# Designing a nanobody against a UPF0223 protein

A tyrosine near the N terminus is the landmark of this site on the UPF0223 protein from Bacillota. It lies in a short strand, offering both an aromatic ring and backbone hydrogen bonds, with helices nearby. All structures and rankings here are computed, and none has been tested by experiment.

Target sequence: MYDYPLDPSWSIDEITTVIALYNAVEKAYEGGIARHEFMNAYRAFTAIVDSQAMQKQLDRAFEKASSYSIYKVFKEAQKGVEWIQL

Starting nanobody: QVQLVESGGGSAQPGGSLRLSCAVSGSISSDSDLGWFRQAPGKQRELVARISRADGTENYADSVKGRFTISRDNGWNTVYLQSNSLKPEDSAVYYCNVFEPREDTGLMTLYWGQGTQVTVSS

The predicted pose of the binder on its target:
């Protein structure tokens, strides 16, 4: 498990939702994830973090902690493949 | 660095109780929060309880409100989760957590313990 970056203003449910996205990104790198599973987590994440600037800040912090990039997994999902594996 | 060691997991009957403990060692800031996540097989990790070190504010997931209580000793050396009225859906690995502020980003970093299994018979 990695040192996940969190915003101190998030509610308990928002934290759970964002951690689900981080875990989806980990799966994509570590063994693969279904595109729909990743996209569900990603859409829920962007509903909470609707600023592109904050999304980039979290991606950078998460990549520093884990070596995994949220944005790269999202780009793979946009290619339309049904199974994402980096 | 911060170390978190859970204990108190085990088996329970429906309607029973368990008290989970988390030994906290190392330096944590006065602005940190402490909490408990759980994960059942095939499910997402769920934050179930959080307590603020700064002001003592407690937050609970709707699924455990009124049944679970987070607490700590005076020195914040131990954090507890009193888990009452247990149901089969409470069966999970429970993880103790620290939410530690990051000076350079204004974000928090989440640290994890090893987990302790809770099993409630169906």
């Amino acid at each position: 498990m990695y040192d996940y970056p969190l915003d101190p203003s998030w509610s308990i449910d928002e934290i759970t939702t964002v951690i689900a996205l981080y875990n989806a990104v980990e799966k994509a790198y570590e063994g693969g994830i279904a595109r729909h599973e990743f996209m569900n987590a990603y859409r829920a994440f962007t509903a909470i973090v609707d600023s592109q600037a904050m999304q980039k800040q979290l991606d950078r912090a998460f990549e520093k902690a884990s070596s995994y990039s949220i944005y790269k997994v999202f780009k793979e999902a946009q290619k339309g493949v049904e199974w994402i594996q980096l | 660095q911060v170390q978190l060691v859970e204990s108190g997991g085990g088996s329970a009957q429906p309607g029973g109780s368990l008290r989970l403990s988390c030994a906290v060692s190392g330096s944590i800031s006065s602005d940190s929060d402490l909490g408990w996540f759980r994960q059942a097989p095939g499910k997402q990790r769920e934050l179930v309880a959080r307590i603020s070190r700064a002001d003592g504010t407690e937050n609970y997931a709707d699924s455990v409100k009124g049944r679970f209580t987070i607490s700590r000793d005076n020195g914040w050396n131990t954090v507890y989760l009193q888990s009452n009225s247990l149901k089969p859906e409470d069966s999970a690995v429970y993880y103790c957590n620290v939410f530690e502020p990051r000076e350079d980003t204004g974000l928090m970093t989440l640290y994890w313990g090893q987990g302790t299994q809770v099993t409630v018979s169906s």

Numbering runs sequentially along each chain, without an antibody scheme. In the starting model, the nanobody's CDR3 loop pairs with the target strand from Tyr4 to Leu6, while its framework covers target Met1 and the helix carrying Ile12, Ile15 and Ile19. Each mutant is compared with the parent sequence, meaning the best design so far. Replacements are always in the nanobody.

## Asn59Gly + Tyr111Phe

What happens when CDR2 loses a side chain and CDR3 loses a hydroxyl? The mutant ranks worse. In the parent, Asn59 only grazes target Ile12, and Tyr111 rests against target Asp3. The mutant has no reliable placement, and either the flexible glycine or the less polar ring could be responsible.

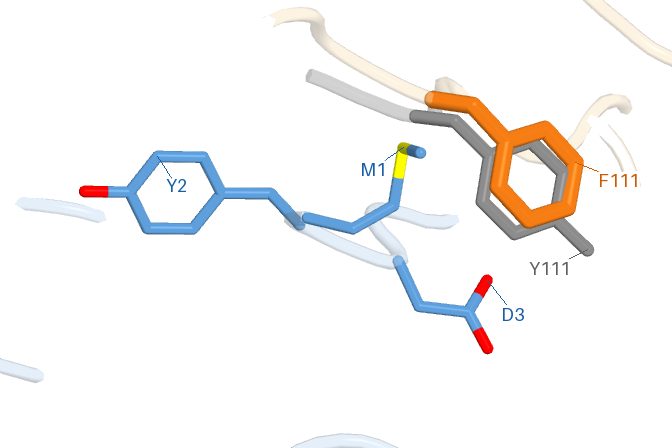
Tyr111Phe near target Met1, Tyr2 and Asp3, with the old side chain gray, the new one orange and target residues blue. Each close-up shows one of several predicted models, with close polar atoms joined by dashes; a bond that most other predictions lack is treated as absent in the text.

## Leu110Thr

Can a smaller, more polar residue serve at this CDR3 position? Leu110Thr ranks far worse. Leucine pairs its backbone with target Tyr4 and lays its side chain against Tyr4 and Leu6. Threonine suits strands but probably covers too little of this hydrophobic patch, and the docking becomes uncertain.

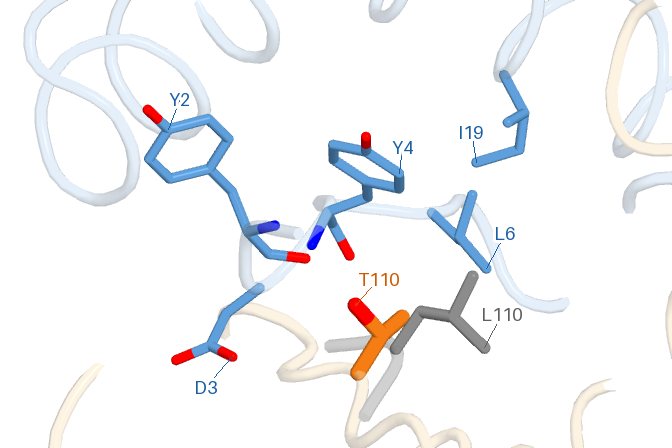
Leu110Thr laid onto the parent's pose, near target Tyr4, Leu6 and Ile19.

## Phe99Arg

How does arginine fare in place of a CDR3 aromatic ring? It ranks far worse. Phe99 sits against target Leu6 and Ile15, neither of which can compensate for a charge. That mismatch may be why no convincing complex emerges.

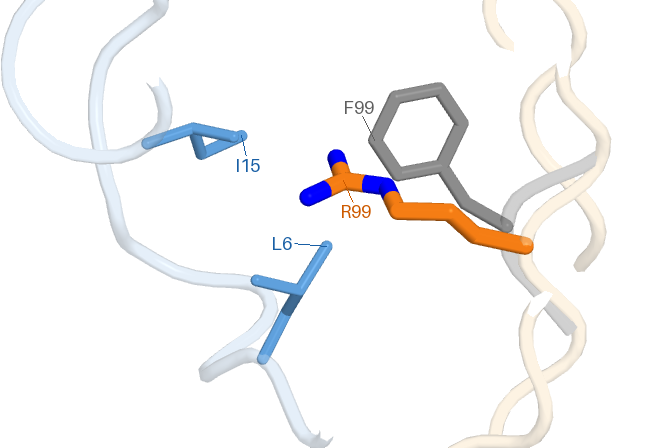
Phe99Arg laid onto the parent's pose, beside target Leu6 and Ile15.

## Leu107Met

Is methionine interchangeable with leucine in the middle of CDR3? The mutant ranks far worse. Leu107 nestles among target Leu6, Gln57 and Leu58, whereas the methionine version cannot be placed with confidence. Both residues are hydrophobic, so shape seems to matter here.

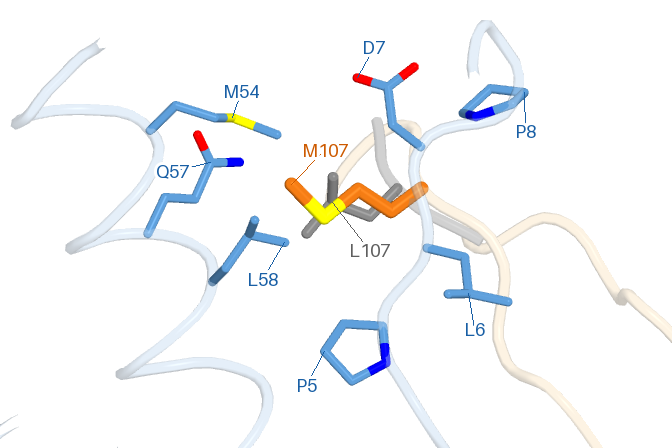
Leu107Met near target Leu6, Gln57 and Leu58.

## Leu107Val + Met108Tyr

What if one CDR3 residue shrinks while its neighbor grows? Together they rank far worse, with no dependable pose. Valine has less reach toward the target's Gln57 and Leu58. Tyrosine puts a rigid ring where Met108 touches target Leu6 and Pro8 and pairs with the Leu6 backbone. Either change could spoil the fit.

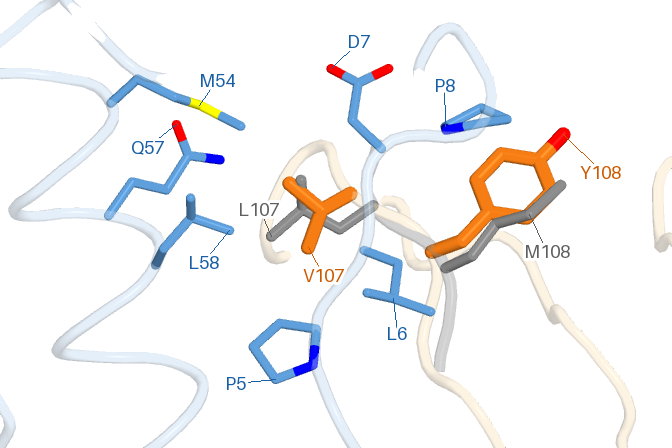
Leu107Val + Met108Tyr near target Leu6, Pro8, Gln57 and Leu58.

## Leu107Tyr

Does an aromatic ring suit position 107? The result ranks far worse. Leucine's contacts with target Leu6, Gln57 and Leu58 give way to an uncertain arrangement. A broad, flat ring may fit poorly where a compact branched chain lies.

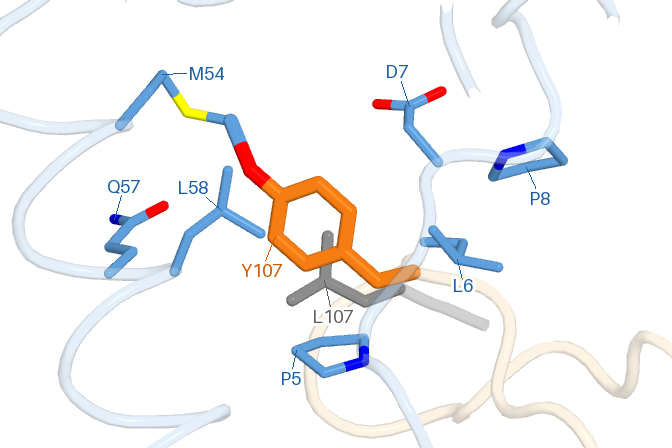
Leu107Tyr near target Leu6, Gln57 and Leu58.

## Leu110Arg

What does a long, charged side chain do at position 110? This mutant ranks far worse and finds no settled position. Arginine has ample length, but it brings a charge to the patch that leucine covers on target Tyr4 and Leu6. Taken with threonine, this suggests a need for nonpolar bulk.

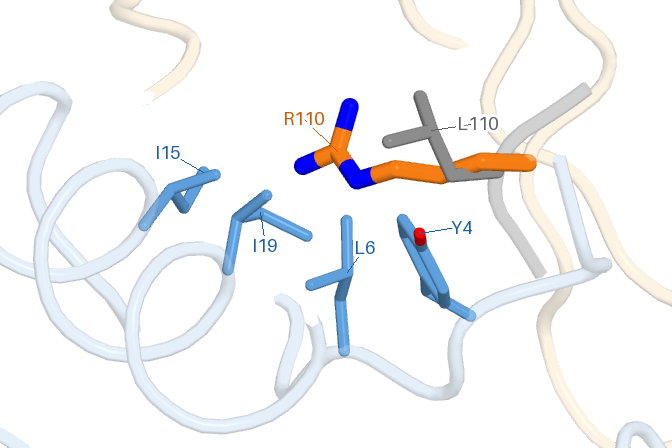
Leu110Arg laid onto the parent's pose, near target Tyr4, Leu6, Ile15 and Ile19.

## Asn59Tyr + Tyr111Ile

How does the design respond when CDR2 gains a ring and CDR3 gives one up? It ranks worse. Tyrosine adds bulk where Asn59 brushes target Ile12, and isoleucine removes the ring lying against target Asp3. The resulting pose is too uncertain to show which matters.

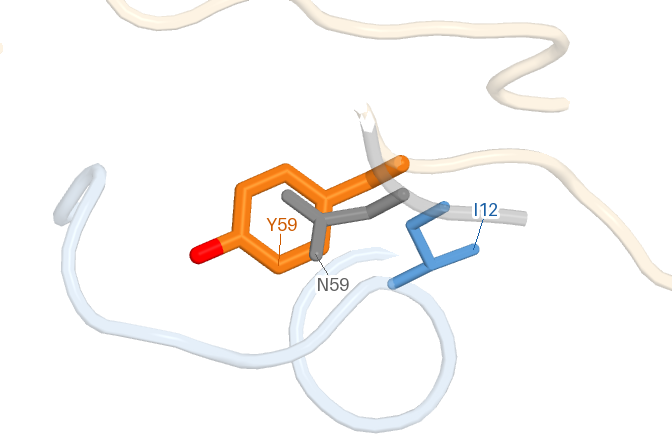
Asn59Tyr beside target Ile12.

## Asp104Glu + Thr109Ile

What comes of lengthening an acid and replacing a hydroxyl in CDR3? The mutant ranks better and becomes the parent sequence, carrying both replacements. Position 104 has no lasting target contact with either acid. Ile109 keeps threonine's contact with target Asp3 and also reaches Pro5, although the nanobody's Met108 slips off target Leu6. Nonpolar contact with the proline is a plausible gain, but neither replacement is tested alone.

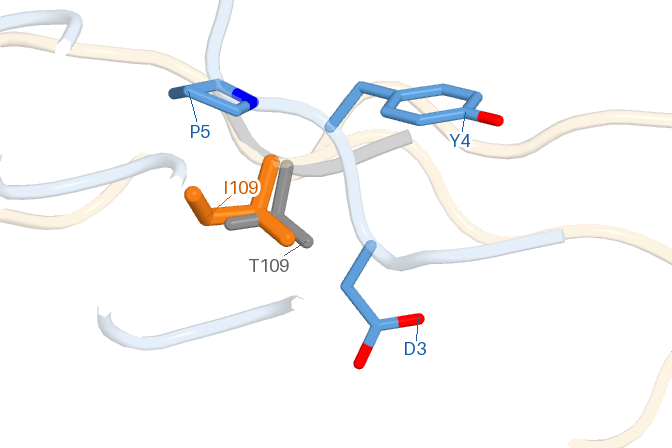
Thr109Ile beside target Asp3, Tyr4 and Pro5.

## Met108Ile

Does a branched side chain suit position 108? Met108Ile ranks far better and is carried forward. Isoleucine keeps the backbone hydrogen bond to target Leu6 and the contact with Pro8, and it restores side-chain contact with Leu6. Branching next to the backbone favors an extended conformation, which may steady the strand pairing. The gain comes even though the nanobody's Leu107 leaves target Leu6 and its Arg50 loses a hydrogen bond to the target's Trp10 backbone.

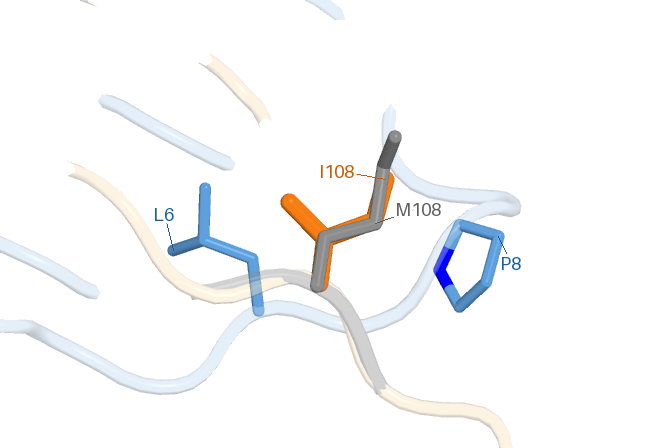
Met108Ile beside target Leu6 and Pro8.

## Asn59Lys + Leu107Asp

What follows from putting a positive charge in CDR2 and a negative one in CDR3? The pair ranks far worse, and its docking is unreliable. Lysine replaces a glancing contact with target Ile12, while aspartate replaces the leucine against target Gln57 and Leu58. Other results at 107 make aspartate the likelier cause, though it is not isolated.

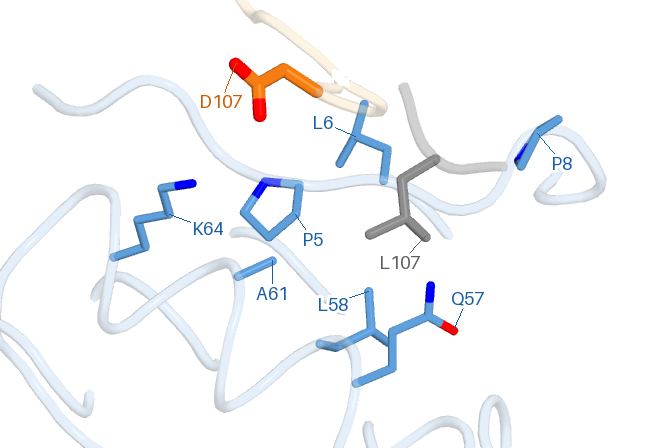
Leu107Asp laid onto the parent's pose, near target Gln57, Leu58 and Ala61.

## Leu34Arg

What is the effect of a charge in CDR1? The mutant ranks better, so Arg34 joins the parent sequence. Neither leucine nor arginine touches the target consistently. Framework Phe37 gains contact with target Ile15, hinting at an indirect adjustment, but the contacts do not establish the cause.

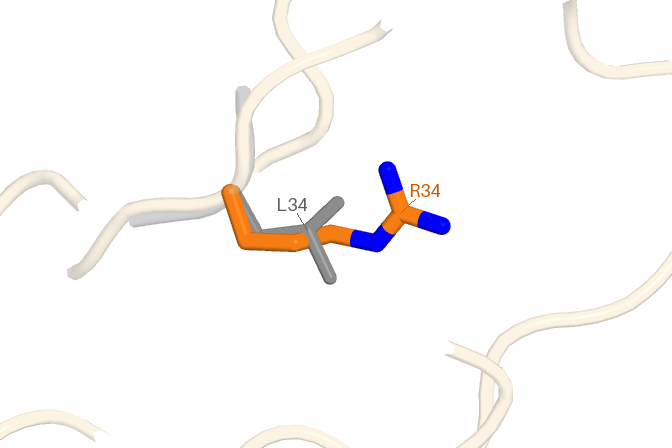
Leu34Arg, with no target residue close enough to be drawn.

## Ile108Ser + Leu110Asn

Can polar residues occupy both strand-pairing positions of CDR3? They rank far worse and yield no trustworthy complex. In the parent, Ile108 and Leu110 bond to the backbone of target Leu6 and Tyr4 while covering those residues and Pro8. Serine and asparagine offer the same backbone atoms, so the pairing probably depends on its nonpolar side chains too.

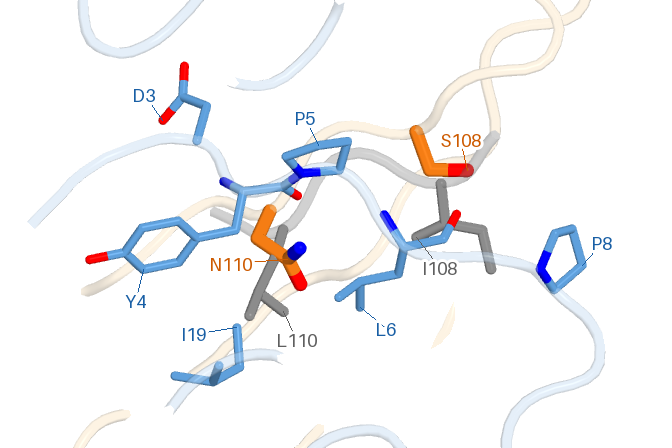
Ile108Ser + Leu110Asn laid onto the parent's pose, near target Tyr4, Leu6 and Pro8.

## Leu107Tyr in the current parent

Does tyrosine at 107 behave differently now that its neighbors have changed? Again it ranks far worse. This time there is a pose to read: the ring keeps target Leu58 and reaches Pro5, Leu6 and Ala61, but leaves Gln57. The nanobody's Thr105 loses its backbone hydrogen bond to target Gln57, and its Trp112 loses one to the target's Tyr2 backbone. Accommodating the ring seems to disturb the surrounding interface.

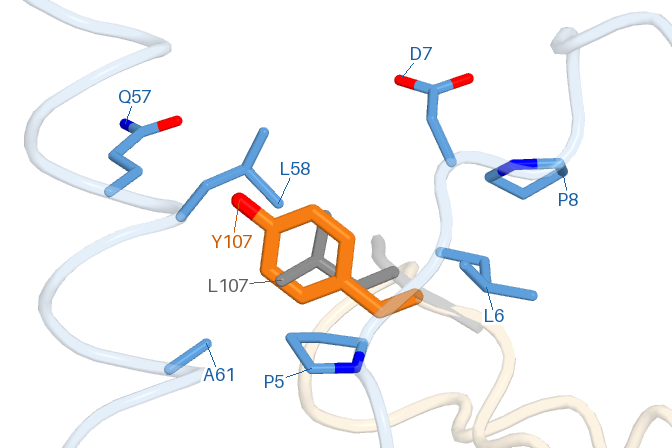
Leu107Tyr near target Pro5, Leu6, Gln57, Leu58 and Ala61.

## Leu107Ile + Ile108Ala

How does leucine's isomer fare beside a trimmed neighbor? The combination ranks far worse. Ile107 keeps target Gln57 and Leu58 and adds Pro5 and Met54. Ala108 retains the backbone pairing and still touches target Leu6 and Pro8, while the nanobody's Arg50 gains hydrogen bonds to the backbone of target Pro8 and Trp10. These contacts do not explain the drop, though alanine buries less surface and isoleucine branches differently from leucine.

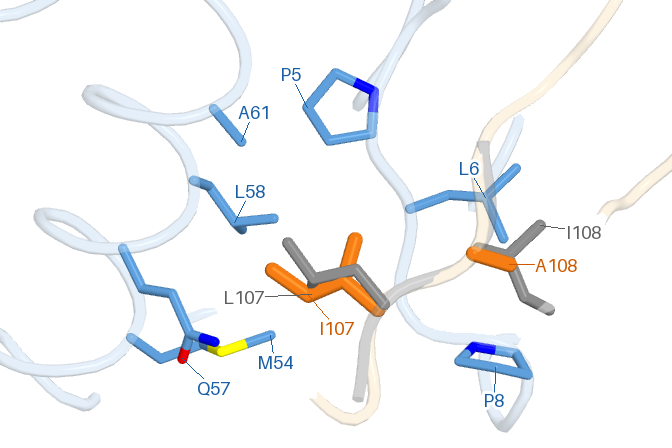
Leu107Ile + Ile108Ala near target Leu6, Pro8, Met54, Gln57 and Leu58.

## Phe99Glu

What about a negative charge at position 99? Glutamate ranks far worse and leaves the complex poorly defined. It removes the ring that lies against target Leu6 in the parent. Since both charges fare badly here, the position appears to need a nonpolar surface.

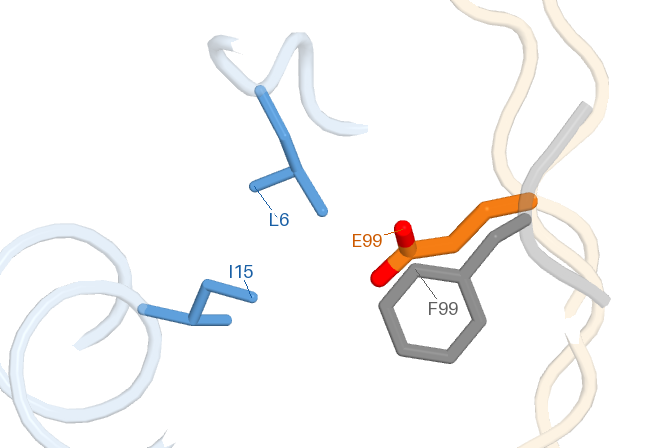
Phe99Glu laid onto the parent's pose, beside target Leu6 and Ile15.

## Ile108Val

Does one methyl group matter at position 108? The mutant ranks about the same, and the parent keeps isoleucine. Valine preserves the backbone bond to target Leu6 and the contacts with Leu6 and Pro8. Both residues branch next to the backbone, which supports the idea that this shape is what counts.

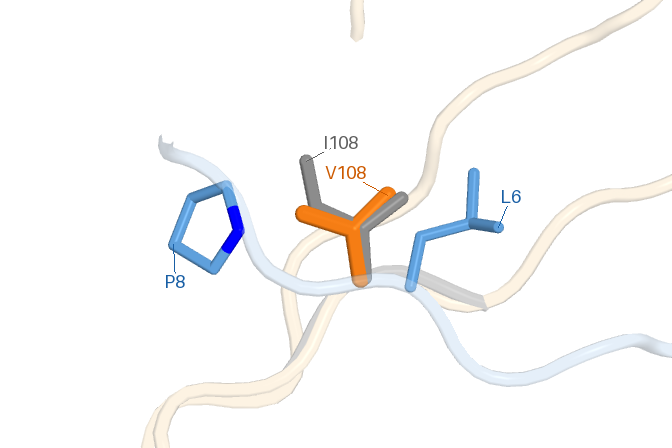
Ile108Val beside target Leu6 and Pro8.

## The resulting design

The best design carries Leu34Arg + Asp104Glu + Met108Ile + Thr109Ile. It ranks far better than the starting nanobody, and its interface is predicted with confidence.

Final nanobody: QVQLVESGGGSAQPGGSLRLSCAVSGSISSDSDRGWFRQAPGKQRELVARISRADGTENYADSVKGRFTISRDNGWNTVYLQSNSLKPEDSAVYYCNVFEPREETGLIILYWGQGTQVTVSS

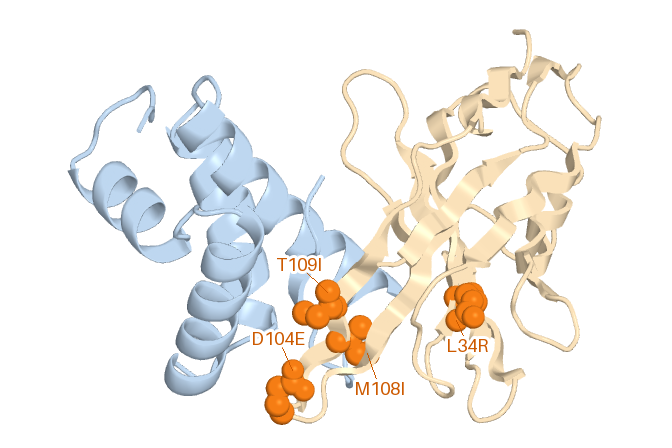
The final complex, with the target pale blue, the nanobody pale orange and side chains that differ from the start as orange spheres.

## What this target wants from a binder

The predictions favor a CDR3 that pairs with the backbone of target Tyr4 and Leu6 and covers that strand with hydrophobic side chains. In the nanobody, this means isoleucine or valine at 108, leucine at 110 and phenylalanine at 99. Position 107, against target Gln57 and Leu58, favors leucine over even methionine. Ile109 adds contact with target Pro5, although its benefit is seen only together with Glu104. Arg34 helps without steady target contact.

The framework supplies the rest of the modelled interface, though it is never varied. Phe37 and Leu47 cover the target helix at Ile12, Ile15 and Ile19, while Arg45, Tyr95 and Trp112 gather around target Met1. Arg45 also hydrogen bonds to target Tyr4 and Asn23.

The predictions disfavor charges at 99, polar or charged residues at 110, and tyrosine at 107. Asn59 and Tyr111 are safest left alone, although they are only changed alongside other replacements. Extra contacts are not enough to improve a design, particularly when they cost the hydrogen bonds that hold CDR3 and its neighbors against the target.